Researcher: The target is large ribosomal subunit protein bL21: MYAIIKASGQQFKVQEGDIICFDNMGLEPKSAVEFKEVLAVDNGELTVGTPFVEGAVVKGEVINEGRDKKVIIYKKRRRKDSKLKRGFRRDFTRVRITKIA

The starting antibody Fv, numbered sequentially along each chain, is: VH: QITLKESGPTLVKPTQTLTLTCTVSGFSVSTSYIHWIRQPPGKALEWLGVISGDSIVNYNAAFMSRLTITKDNSKNQVVLTMNNMDPVDTATYYCARMDRDRMSETYWGQGTLVTVSS VL: DIQMTQSPSSLSASVGDRVTITCKASQDIDDWLAWYQQKPGKAPKLLIYDADSLQTGVPDRFSGSGYGTDFTFTISSLQPEDIATYFCQQYFLQPLTFGQGTKLEIK

Modeller: Every structure and binding effect discussed here is a computed prediction, not a measurement.

Researcher: Light Trp32, in CDR-L1, rests against target Arg86. What does W32F do?

Modeller: Predicted stability is essentially unchanged, so the starting design remains the parent. The smaller ring meets target Arg86 and Gly87, suggesting that either aromatic can cover this spot.

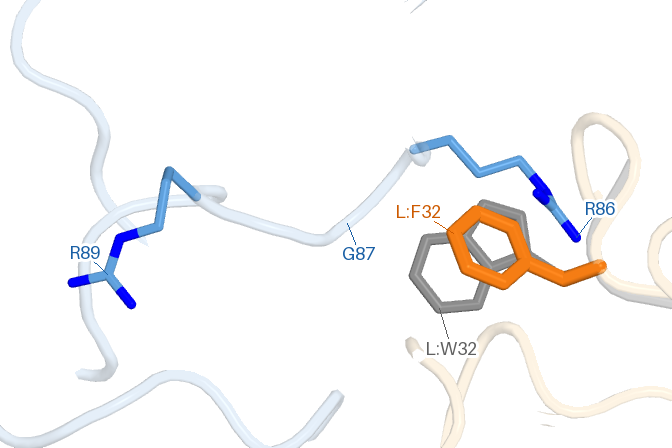
Light W32F beside target Arg86, Gly87 and Arg89, with the old side chain gray, the new one orange and target residues blue. These views use one predicted model apiece and draw its polar contacts as dashes; the text follows the consensus of the predictions, so the two can differ.

Researcher: Nearby light Asp30 has no consistent target contact. What about D30Y?

Modeller: It is predicted to stabilize the complex greatly, and becomes the parent. The pose shifts, the tyrosine lies against target Gly87 and Phe88, and light Trp32 hydrogen-bonds to that phenylalanine's backbone. The ring probably supplies a nonpolar surface that aspartate lacks.

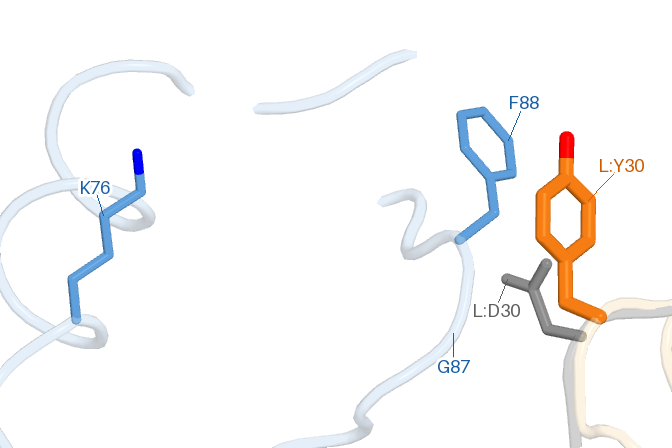
Light D30Y with target Lys76, Gly87 and Phe88.

Researcher: Heavy Val50, in CDR-H2, grazes target Met25. Heavy Arg100, in CDR-H3, touches it too, hydrogen-bonds to target Asn24 and sits near target Arg90. How does V50Y+R100Y fare?

Modeller: The prediction is strong destabilization, so neither is kept. The antibody binds in a different pose, with heavy Tyr50 at target Gly17 and heavy Tyr100 at target Ile19. The original arrangement may not accommodate the rings, but their effects cannot be separated.

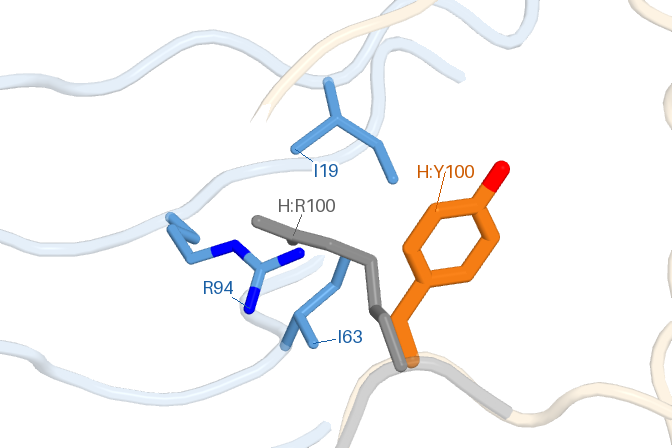
Heavy R100Y, with the old binder laid onto the new pose, near target Ile19, Ile63 and Arg94.

Researcher: Heavy Tyr33, in CDR-H1, leans on target Met25. What happens with Y33M?

Modeller: This replacement is predicted to destabilize the complex and is dropped. Methionine only brushes target Met25, heavy Arg100 loses its contact there, and the salt bridge from heavy Lys71 to target Glu37 disappears. A flexible chain probably covers this patch less well than a ring.

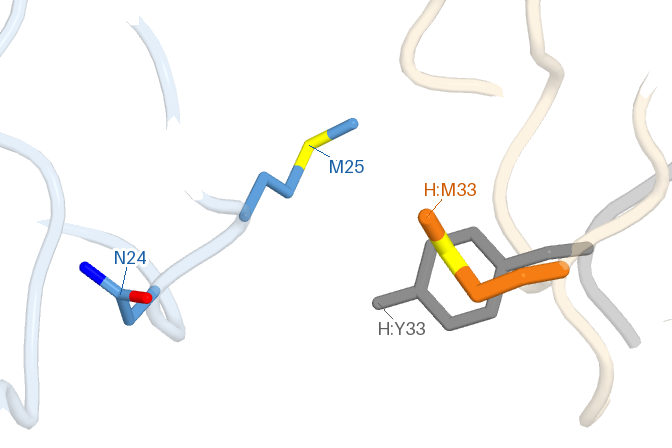
Heavy Y33M with target Asn24 and Met25.

Researcher: And heavy Y33N, at the same contact?

Modeller: That is predicted to destabilize the complex greatly, so tyrosine stays. Asparagine makes no lasting contact, and target Glu37 loses its bonds to heavy Ser55 and Lys71. A short polar side chain seems an even poorer substitute for the ring's bulk.

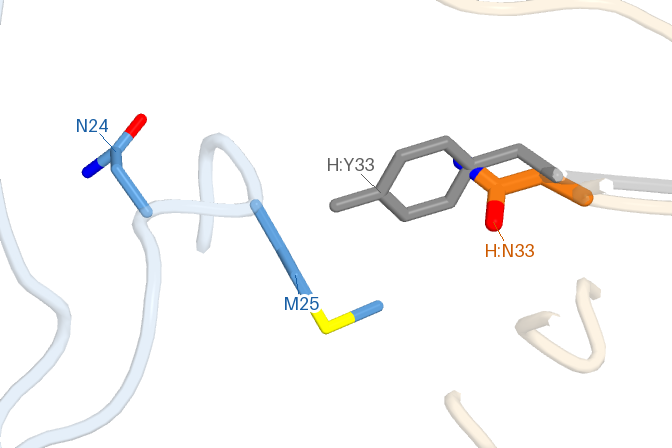
Heavy Y33N with target Asn24 and Met25.

Researcher: Light Leu93, in CDR-L3, lies along target Gly26, Leu27 and Glu28. What does L93Y give?

Modeller: A slight predicted stabilization, making it the parent. Tyrosine touches the same residues, while heavy Arg100 gains contact with target Gly26. The broader side chain may cover this loop a little better.

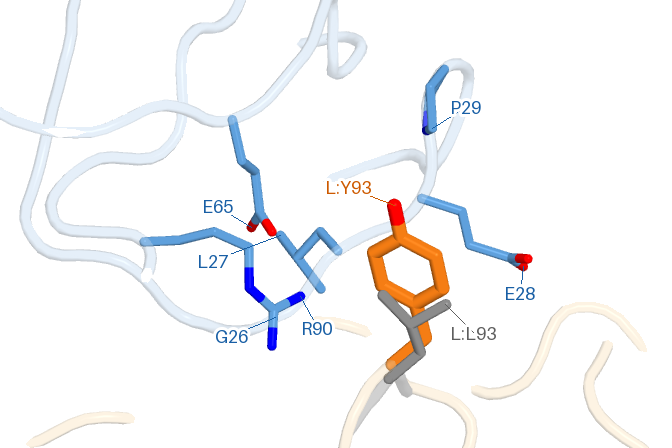
Light L93Y with target Gly26, Leu27, Glu28 and Pro29.

Researcher: Light Trp32 now touches target Lys85 and bonds to the backbone of target Phe88, while light Pro95, in CDR-L3, has no regular partner. What about W32F+P95S?

Modeller: Together they are predicted to stabilize the complex, and both carry forward. Light Phe32 meets target Phe88, and light Ser95 hydrogen-bonds to target Glu28. Heavy Asn58 and Met64 reach target Ala32, and heavy Tyr59 reaches target Glu34, although heavy Tyr33 leaves target Met25. Serine's hydroxyl plausibly helps, but W32F alone was neutral in a different parent, so the credit belongs to the pair.

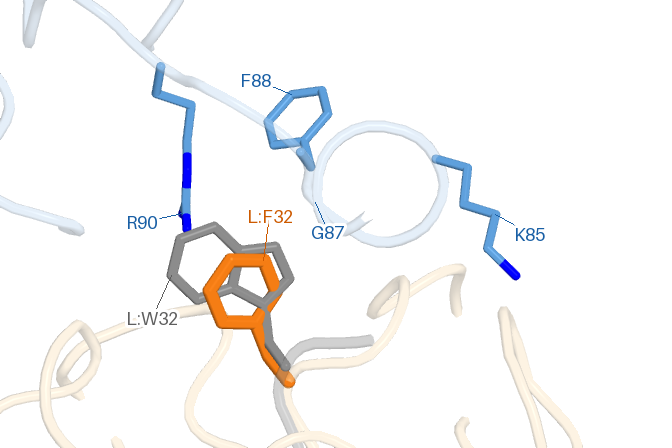
Light W32F with target Lys85, Gly87, Phe88 and Arg90.

Researcher: Heavy Val57, in CDR-H2, pairs its backbone with target Glu34 and touches target Lys36. How does V57Y compare?

Modeller: It is predicted to destabilize the complex sharply, and valine is retained. Both contacts survive, so they do not explain the result. Heavy Tyr59 does lose target Glu34, and branched valine may better support the extended backbone beside this strand.

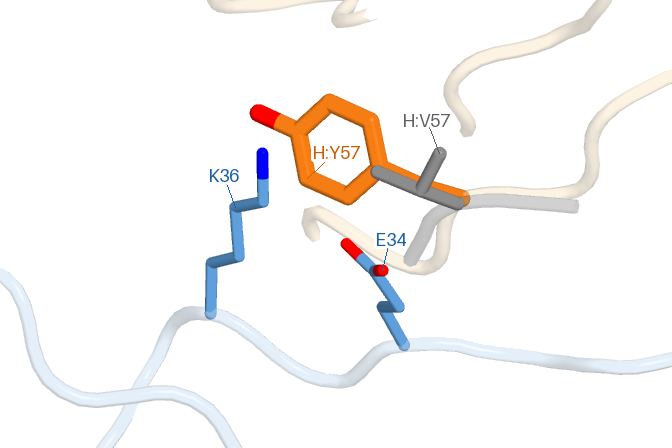
Heavy V57Y with target Glu34 and Lys36.

Researcher: Light Tyr93 now covers target Leu27, Glu28 and Pro29. What if Y93L restores leucine?

Modeller: A large destabilization is predicted, so the parent stands. The pose shifts, and leucine reaches only target Glu28. Given its slight earlier benefit, the ring seems to matter more once light Phe32 and Ser95 are present.

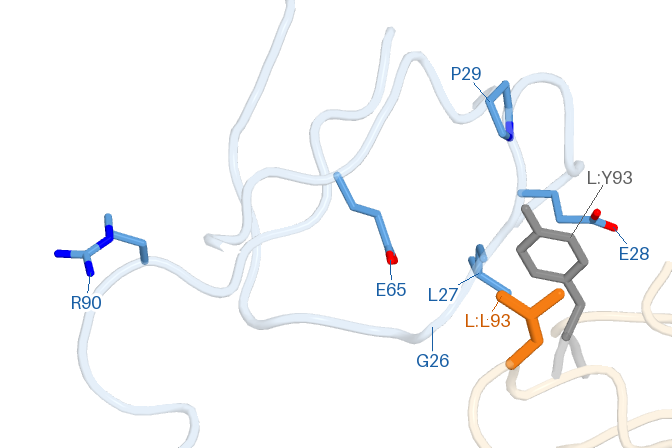
Light Y93L with target Gly26, Leu27, Glu28 and Pro29.

Researcher: Light Tyr30 and Phe32 both contact target Phe88. What does Y30D+F32W do?

Modeller: It leaves predicted stability about level and is not adopted. Light Asp30 forms a salt bridge with target Arg89, and light Trp32 rests on target Arg86. These arginine contacts may offset the lost aromatic ones, so the large earlier gain from light Tyr30 appears to depend on context.

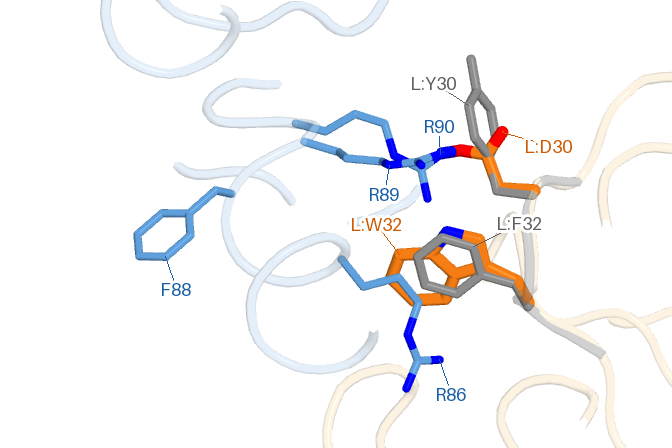
Light Y30D+F32W with target Arg86, Phe88, Arg89 and Arg90.

Researcher: Heavy Asp54, in CDR-H2, hydrogen-bonds to the backbone of target Ser8. What about D54N?

Modeller: The amide is predicted to destabilize the complex, so aspartate stays. Asparagine loses the bond and only skims target Ser8 and Glu37. A charged carboxylate is probably the better acceptor for that backbone NH.

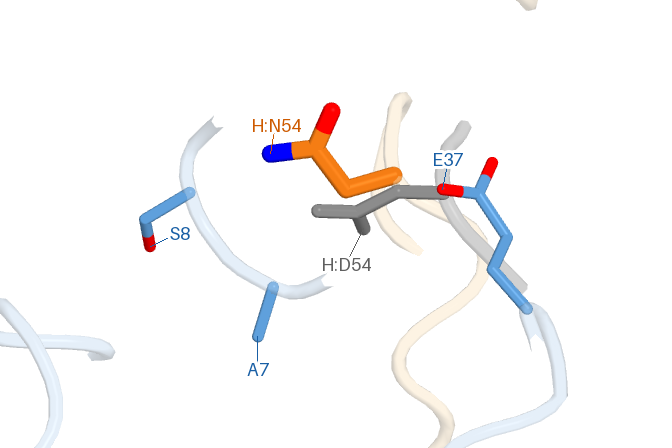
Heavy D54N with target Ala7, Ser8 and Glu37.

Researcher: Light Phe92, in CDR-L3, sits against target Phe88 and Arg90, and its backbone bonds to that arginine. What follows from F92D?

Modeller: Little change in predicted stability, and the parent is kept. Aspartate preserves the backbone bond and adds a salt bridge to target Arg90, while target Phe88 loses contact with this position and light Tyr30. Charge pairing apparently compensates for the lost nonpolar contact.

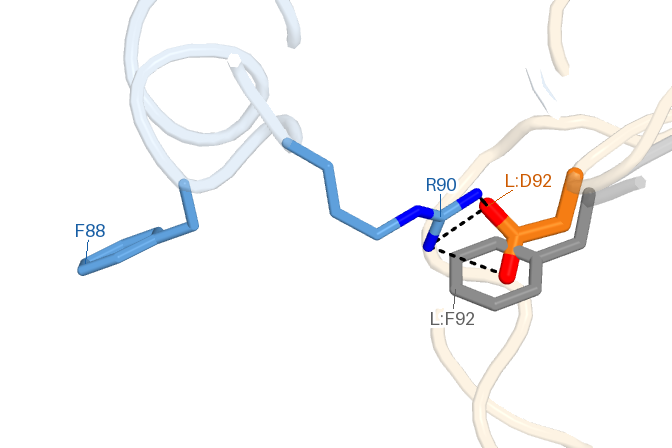
Light F92D with target Phe88 and Arg90.

Researcher: Heavy Asp54 bonds to target Ser8, and light Ser95 to target Glu28. How does heavy D54N + light S95H fare?

Modeller: This design is predicted to destabilize the complex severely and is set aside. Both hydrogen bonds give way to glancing contacts. Since heavy D54N alone costs less in the same parent, histidine likely adds harm, perhaps by fitting poorly where the small hydroxyl sits.

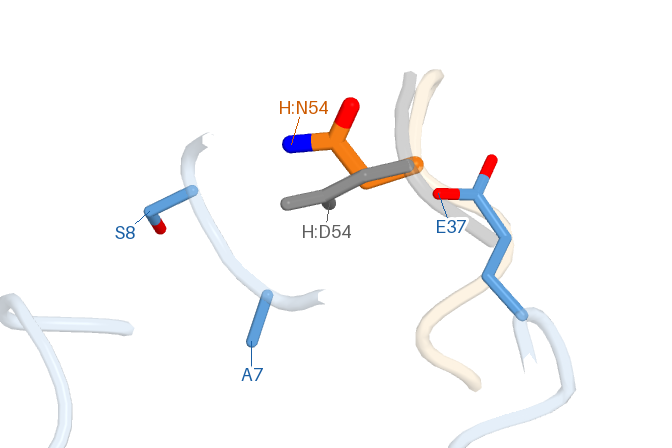
Heavy D54N in the paired design, with target Ala7, Ser8 and Glu37.

Researcher: Light Phe32 touches target Phe88. What does F32Y change?

Modeller: The predicted effect is roughly neutral, so phenylalanine remains. Tyrosine lies against target Arg86 instead, which also gains a salt bridge to heavy Asp101. This stretch of the target seems to offer an aromatic ring alternative resting places.

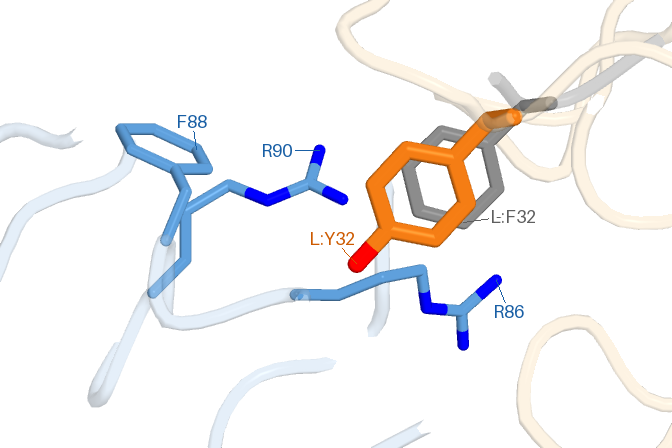
Light F32Y with target Arg86, Phe88 and Arg90.

Researcher: Which design is best overall?

Modeller: The one carrying light D30Y+W32F+L93Y+P95S, which is predicted to stabilize the complex greatly relative to the start: VH: QITLKESGPTLVKPTQTLTLTCTVSGFSVSTSYIHWIRQPPGKALEWLGVISGDSIVNYNAAFMSRLTITKDNSKNQVVLTMNNMDPVDTATYYCARMDRDRMSETYWGQGTLVTVSS VL: DIQMTQSPSSLSASVGDRVTITCKASQDIYDFLAWYQQKPGKAPKLLIYDADSLQTGVPDRFSGSGYGTDFTFTISSLQPEDIATYFCQQYFYQSLTFGQGTKLEIK

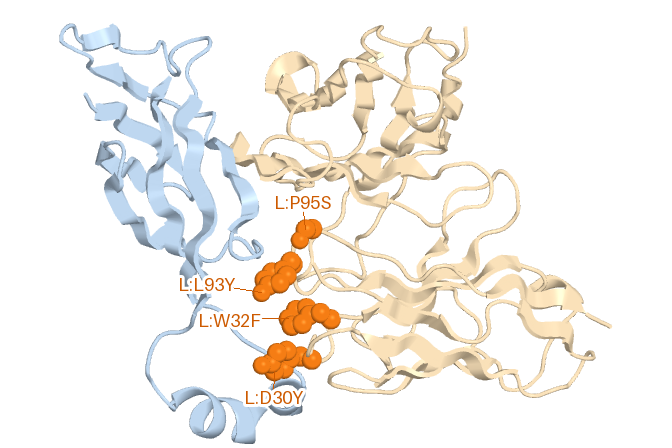
The whole final complex, with the target pale blue, the binder pale orange and side chains that differ from the start as orange spheres.

Researcher: What does this target want from a binder?

Modeller: The predictions favor a broad ring at light 93 over target Leu27 to Pro29, and a small hydrogen-bond donor at light 95 for target Glu28. They favor aromatics at light 30, 32 and 92 around target Phe88, with some latitude: phenylalanine, tyrosine and tryptophan all serve at light 32, and designs pairing aspartate at light 30 or 92 with a target arginine can do about as well.

On the heavy chain, they favor keeping the carboxylate of Asp54 for the backbone of target Ser8, compact Val57 beside target Glu34 and Lys36, and aromatic Tyr33, though its contact with target Met25 is absent from the final model. They argue against tyrosine at heavy 57, tyrosines at heavy 50 and 100 together, histidine at light 95, and a return to leucine at light 93.